# Tuning a nanobody against a MarR family regulator

The target is a DNA-binding MarR family transcriptional regulator from Pseudomonadota: MTDSIGFLLNDTARLYRRTLDGMLRDLGMTSLQWRTVARLNREPGMRQSELADLLEVEPITLSRMIDRLADSGMVCRKPDPNDRRAWNLYLTDKTDGLIRQLEAEARRVEDHAFAGLSQDERHVLAGLVERVRANLSRKEAVDA

The starting binder is a nanobody: EVQLVESGGGLVQAGGSLRLSCVASGIILDNRRMAWYRQPPGNERDWVATIYDDDTYYADSVKGRFTVSRDNAKNTLYLQMNSLEPEDTATYYCWDNKHRIWGQGTLVTVSS

Here is the predicted structure of the unmutated complex.
């Protein structure tokens, strides 16, 4: 019996992240640091609690990372208008250098991981993975 | 004084298209990170799209239908909205990350 597609996806994601973590660790970036910056680069203003849930880390662990990033001027906290105890997080321009390094290493990992695949094959793969991700993100109508 | 002004909203039928504009005054839109958000009636403001230099990111609900872009010569951020659905009905706001300011909003209504 061959491995299921589900197993292959999960194991591939683990290996991909491990490869990226290794390259960024050589540049002095922790996994939590680069994941935090990458997510906030995509979606400014996330609530800190939502970010902790997304990154699958304890709230206190993320809070300590955010404190360090705020102390260095890389992250700005703003109170959530609907919950004074909640913070919305924004990157500052000081992260531009870190983001460029992250993007450069992400490209290197992609070139390594997808070596031997044509542009057409990469395009098809991205579309298929996006469809699977969308299915997993949808609120389930089965429970109606 | 510094402000962002959105325009291009209006009433459109499902399946239609609109192009929103966000024009800055009192600042230069040469900062690297800007975004569009929307607030559906009676709901919280939701993230729609981000532009950072040449990189663009989209919420799942709009990916493939909306395109964010900007024209620095015109000091303007754009949101091209295609294949509009009734669920896209909202007030749309642009966000300037560097100055941390919101626009005034422009209402988009998508009728079925």
């Amino acid at each position: 019996m061959t491995d299921s597609i589900g197993f292959l996806l999960n194991d591939t994601a683990r290996l991909y992240r491990r490869t990226l973590d290794g390259m960024l660790r050589d540049l002095g970036m922790t996994s939590l640091q680069w994941r935090t910056v990458a997510r906030l680069n995509r979606e400014p203003g996330m609530r800190q609690s939502e970010l902790a849930d997304l990154l699958e880390v304890e709230p206190i662990t993320l809070s300590r990372m955010i404190d360090r990033l705020a102390d260095s001027g890389m992250v700005c906290r703003k109170p959530d208008p609907n919950d004074r105890r909640a913070w919305n997080l924004y990157l500052t321009d000081k992260t531009d250098g870190l983001i460029r390094q992250l993007e450069a290493e992400a490209r290197r990992v992609e070139d390594h991981a997808f070596a031997g695949l044509s542009q057409d094959e990469r395009h098809v793969l991205a579309g298929l993975v996006e469809r699977v991700r969308a299915n997993l993100s949808r609120k389930e109508a089965v429970d109606a | 004084e510094v402000q962002l002004v959105e325009s291009g909203g209006g009433l459109v039928q499902a399946g239609g298209s609109l192009r929103l504009s966000c024009v800055a005054s009192g600042i230069i839109l040469d900062n690297r990170r800007m975004a569009w958000y929307r607030q559906p009636p009676g709901n919280e403001r939701d993230w729609v799209a981000t532009i950072y230099d040449d990189d663009t990111y989209y919420a799942d609900s709009v990916k493939g239908r909306f395109t964010v872009s900007r024209d620095n010569a015109k000091n303007t951020l754009y949101l091209q909205m295609n294949s509009l659905e009734p669920e896209d009905t909202a007030t749309y706001y642009c966000w300037d990350n560097k100055h941390r300011i919101w626009g005034q909003g422009t209402l988009v209504t998508v009728s079925s």

The site combines a target loop (E43, P44), neighboring strands (C76, K78, Y90, L91) and helical surfaces, including N41, R42 and the stretch from D93 to E103. All three nanobody CDRs and part of the framework meet it. Numbering is sequential along each chain, not by an antibody scheme. Every structure and binding effect here is computed, not measured.

## Mutant 1: Y52F

In CDR2, Y52 lies against the target's N41, I99 and R100 and hydrogen-bonds to D96. Removing its hydroxyl is expected to enhance affinity, making this the running best.

F52 packs against target D96, I99 and R100. Binder R33 takes over the D96 salt bridge from R32, and binder Y57 gains a hydrogen bond to E103. Losing the hydroxyl may give R33 better access to D96.

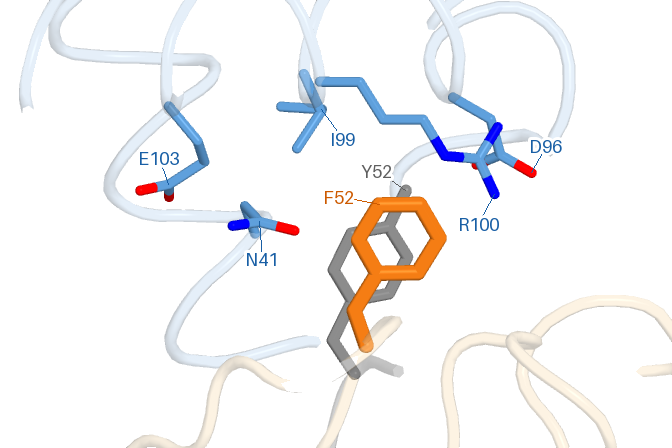
Y52F near target D96, I99 and R100, with the old side chain gray, the new one orange and target residues blue. Only one of the repeated predictions is pictured each time, with dashes for its possible hydrogen bonds; some don't hold up in repeat predictions, and the text doesn't count them.

## Mutant 2: N97W

N97 in CDR3 hydrogen-bonds to the backbone of target L91. With tryptophan there, the nanobody is a far poorer predicted binder.

No reliable complex emerges. The bulky ring probably cannot fit where the small amide reaches the backbone.

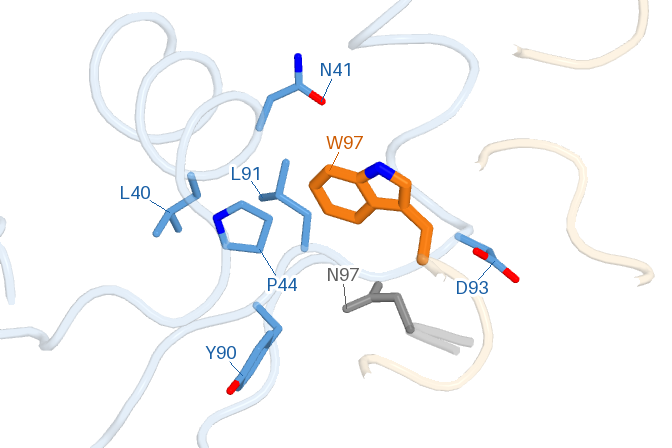
N97W beside target Y90, L91 and D93.

## Mutant 3: R33N, D53N

R33 in CDR1 hydrogen-bonds to target N41 and pairs with D96, while D53 in CDR2 pairs with target R100. The double mutant is predicted to bind much more weakly.

Its placement is uncertain. Neutral asparagines cannot form salt bridges, a plausible cost at either position.

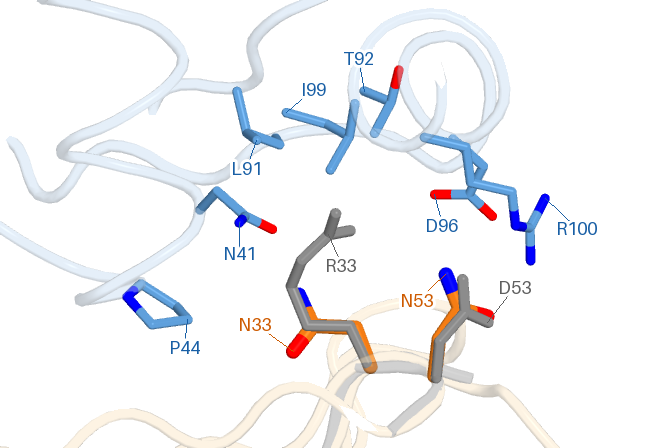
R33N and D53N overlaid on the earlier pose, near target N41, D96 and R100.

## Mutant 4: D53E, D55E, R100L

In CDR2, D53 pairs with target R100, and D55 pairs with target R107 while sitting near the like-charged E103. The binder's own R100, in CDR3, touches target C76 and K78. Predicted affinity is about unchanged, so the running best stays.

E53 keeps its salt bridge, E55 loses R107 and still faces E103, and L100 rests on K78 and Y90. The mutations may each be mild, or may offset one another.

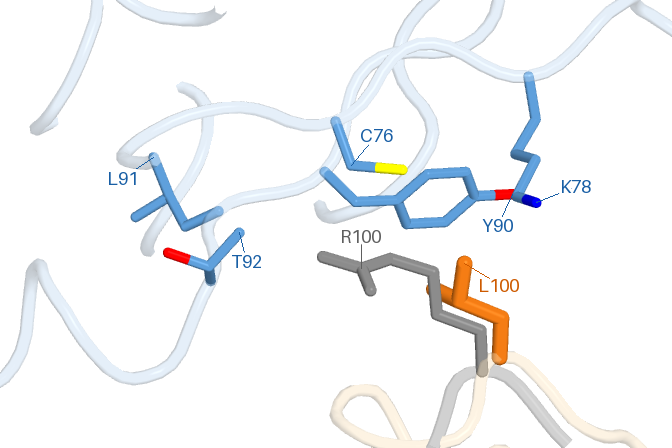
Binder R100L near target C76, K78 and Y90.

## Mutant 5: R33Y, T50E, D53Y

R33 and D53 bridge to target D96 and R100, respectively. T50 in CDR2 touches target P44 and hydrogen-bonds to the R42 backbone. These mutations are expected to reduce affinity sharply.

The model finds no convincing arrangement. The tyrosines remove charges and glutamate may crowd the target backbone, but their effects cannot be separated.

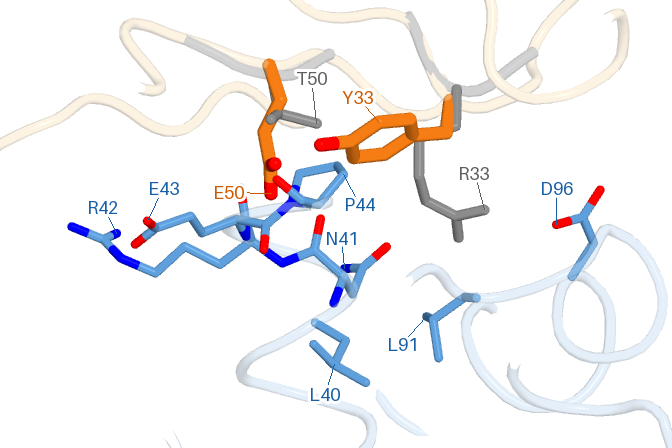
R33Y and T50E overlaid on the earlier pose, near target N41, R42, P44 and D96.

## Mutant 6: F52Y, D53Q

F52 rests on target D96, I99 and R100, and D53 pairs with that arginine. This mutant is a poorer predicted binder.

Y52 again hydrogen-bonds to D96, and binder R33 loses its bridge there, mirroring mutant 1. Q53 only grazes target R100 and E103, which may add to the cost.

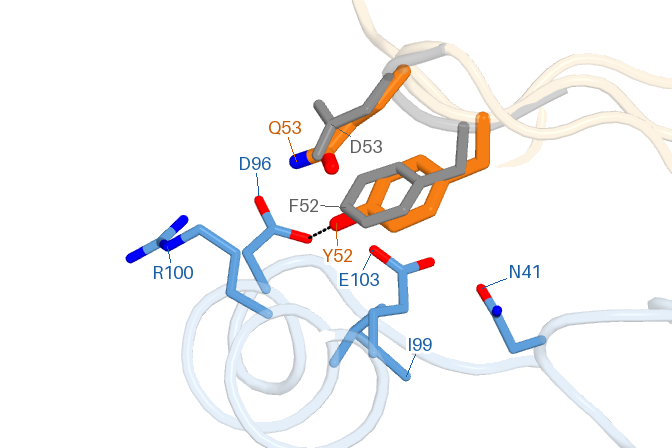
F52Y and D53Q beside target D96, I99, R100 and E103.

## Mutant 7: F52E, D53P, D55S

F52 covers target D96, I99 and R100, while D53 and D55 pair with target R100 and R107. The triple mutant is predicted to bind far more weakly.

No dependable pose is found. An acid near D96, a proline constraining CDR2 and the missing salt bridges could all contribute.

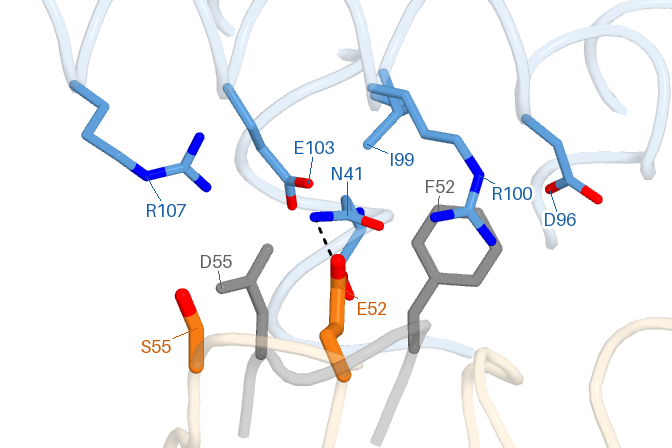
F52E and D55S near target D96, I99, E103 and R107.

## Mutant 8: R33G, D53L

R33 engages target N41 and D96, and D53 engages target R100. Glycine and leucine here are expected to reduce affinity greatly.

The binding geometry is unresolved. As in mutant 3, both charges disappear together, so neither can be singled out.

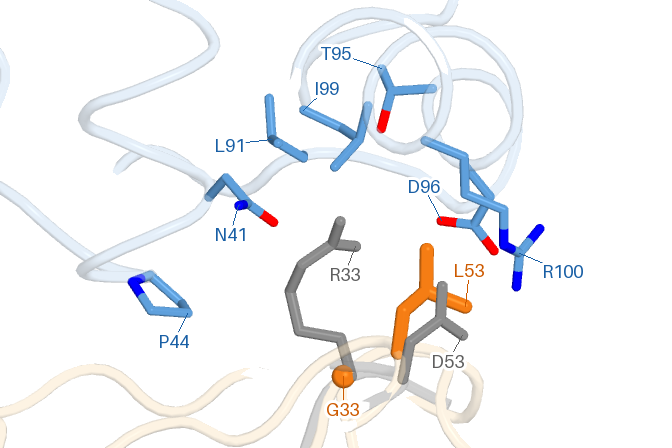
R33G and D53L overlaid on the earlier pose, near target N41, D96 and R100.

## Mutant 9: D55M, Y57F

D55 pairs with target R107 but lies near E103. Y57, also in CDR2, hydrogen-bonds to target N41 and E103 and leans on R42. The pair gives a better predicted binder and becomes the running best.

M55 packs against I99 and E103, and F57 against N41 and R42. Added nonpolar contact and relief from charge repulsion may outweigh the lost polar bonds, though neither mutation is tested alone.

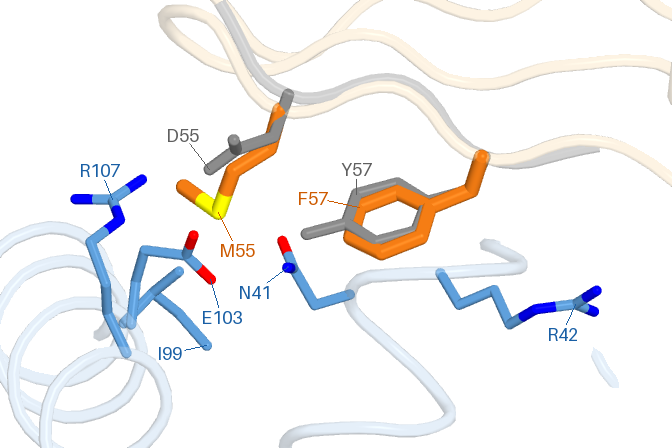
D55M and Y57F beside target N41, R42, I99 and E103.

## Mutant 10: R33I, T50S, K98R

R33 bonds to target N41 and D96, T50 meets the R42 backbone and P44, and K98 in CDR3 pairs with target D93. Together, the mutations yield a much poorer predicted binder.

The complex cannot be modeled with confidence. Serine and arginine are conservative swaps, so suspicion falls on R33I, which removes a charge.

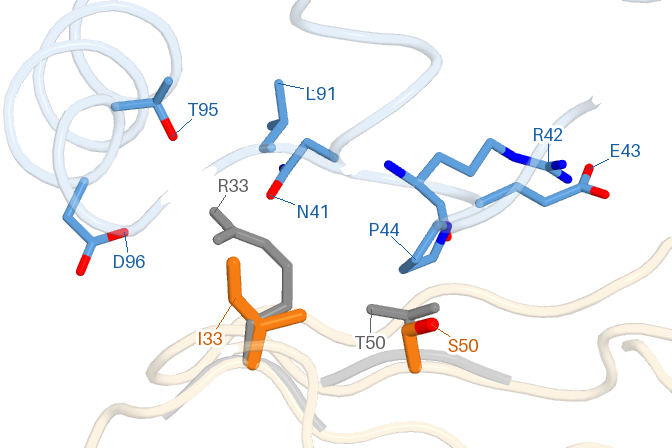
R33I and T50S overlaid on the earlier pose, near target N41, R42, P44 and D96.

## Mutant 11: R32K, K98S, R100Q

R32 in CDR1 now has no consistent partner. K98 pairs with target D93, and binder R100 touches target C76, K78 and Y90. This mutant is predicted to bind more tightly and is the new running best.

K32 takes over the D93 salt bridge, S98 hydrogen-bonds to the same aspartate, and Q100 rests on K78. Sharing D93 between loops may help, as may removing a positive charge beside K78.

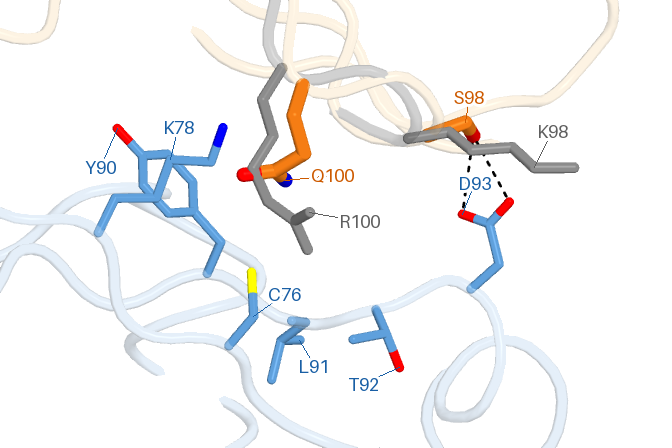
Binder K98S and R100Q near target K78, Y90 and D93.

## Mutant 12: R33W, M55G

R33 bonds to target N41 and D96 and lies against P44 and L91, while M55 covers target I99 and E103. These substitutions are expected to reduce affinity severely.

No trustworthy pose results. Tryptophan likely fails to replace arginine's polar bonds, and glycine has no side chain to pack.

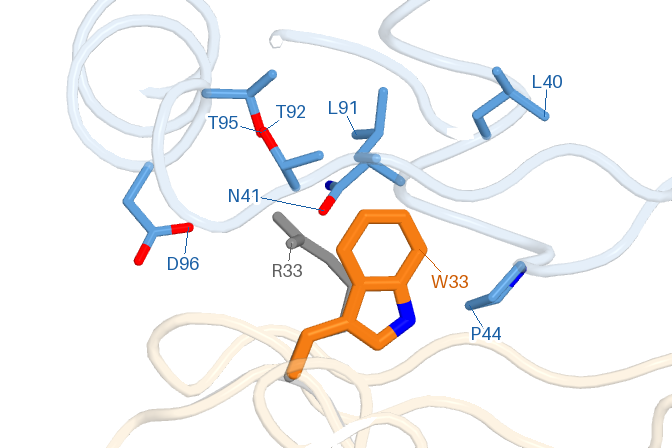
R33W overlaid on the earlier pose, near target N41, P44, L91 and D96.

## Mutant 13: Q100D

Binder Q100 rests on target K78. Aspartate leaves predicted affinity essentially level and is not carried forward.

D100 forms a salt bridge with K78, yet the added contact brings no clear gain. Perhaps the cost of shedding water cancels the attraction.

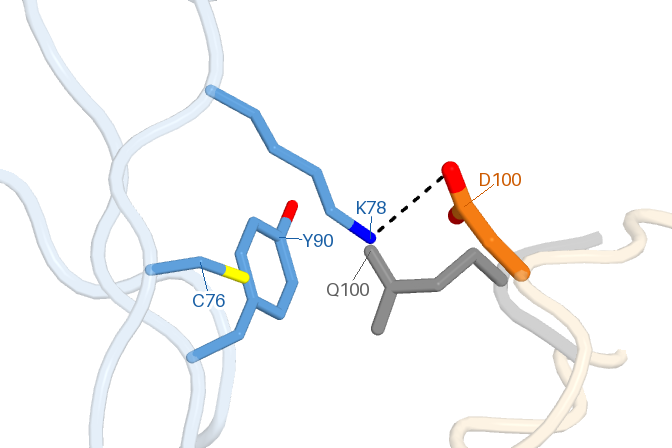
Q100D beside target C76, K78 and Y90.

## Mutant 14: D53G, F57R, S98K

D53 pairs with target R100, F57 lies on target N41 and R42, and S98 hydrogen-bonds to target D93. The combination is predicted to bind much more weakly.

G53 has no lasting contact, and K98 touches D93 without a salt bridge. R57 pairs with E103 but brings positive charge beside R42. That repulsion and the lost D53 bridge are plausible causes.

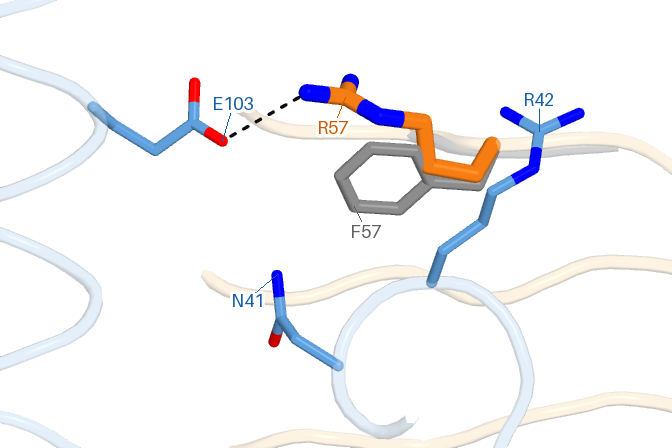
F57R near target N41, R42 and E103.

## Mutant 15: F52W, S98L

F52 packs against target D96 and I99, and S98 hydrogen-bonds to target D93. Enlarging both produces a far poorer predicted binder.

W52 also reaches target R100, but binder M55 loses contact with I99. L98 touches D93 without a hydrogen bond, and binder K32 loses its bridge there. The larger side chains may displace useful neighbors.

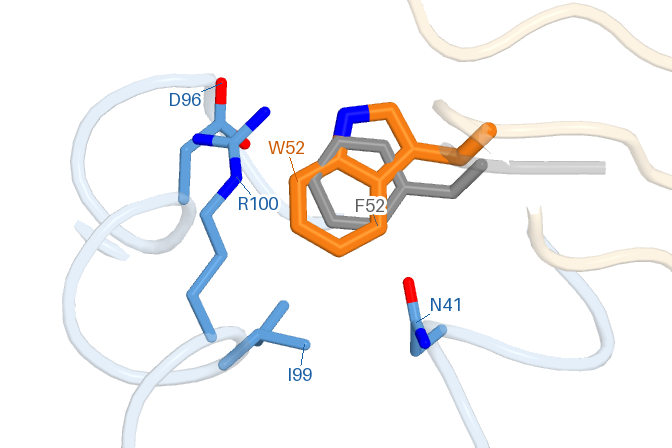
F52W beside target N41, D96, I99 and R100.

## What this target wants

Mutant 11 is the overall best, carrying R32K, Y52F, D55M, Y57F, K98S and R100Q. It is a far better predicted binder than the start, with a confidently modeled interface.

Final sequence: EVQLVESGGGLVQAGGSLRLSCVASGIILDNKRMAWYRQPPGNERDWVATIFDDMTFYADSVKGRFTVSRDNAKNTLYLQMNSLEPEDTATYYCWDNSHQIWGQGTLVTVSS

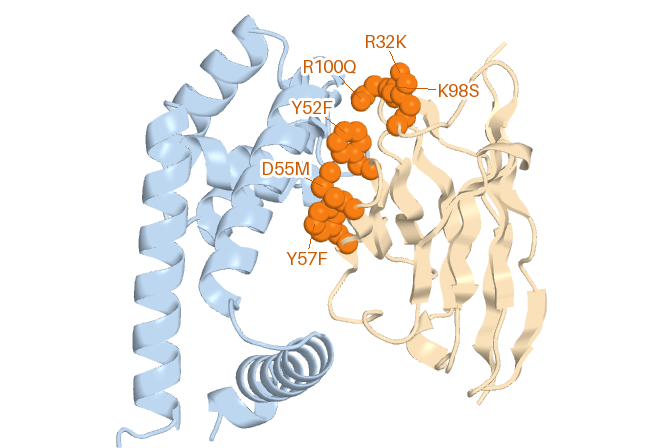
The final complex, with the target pale blue, the binder pale orange and mutated side chains as orange spheres.

The predictions favor nonpolar packing flanked by matched charges. On the binder, that means phenylalanine at 52 against target D96 and I99, methionine at 55 over I99 and E103, and phenylalanine at 57 against N41 and R42. They also favor arginine at 33 for target N41 and D96, and an acid at 53 for target R100, although these positions only ever change alongside others.

Small polar binder residues suit the target's backbone: T50 at R42 and N97 at L91. Binder K32 and S98 share target D93, while binder position 100 accepts glutamine or aspartate about equally. Framework contacts, including binder W47 on target R42 and E43, persist but are untested.

The predictions argue against tyrosine at 52 and tryptophan at 97. More tentatively, they disfavor losing the charge at 33 or 53, placing arginine beside target R42, and enlarging 52 and 98 together.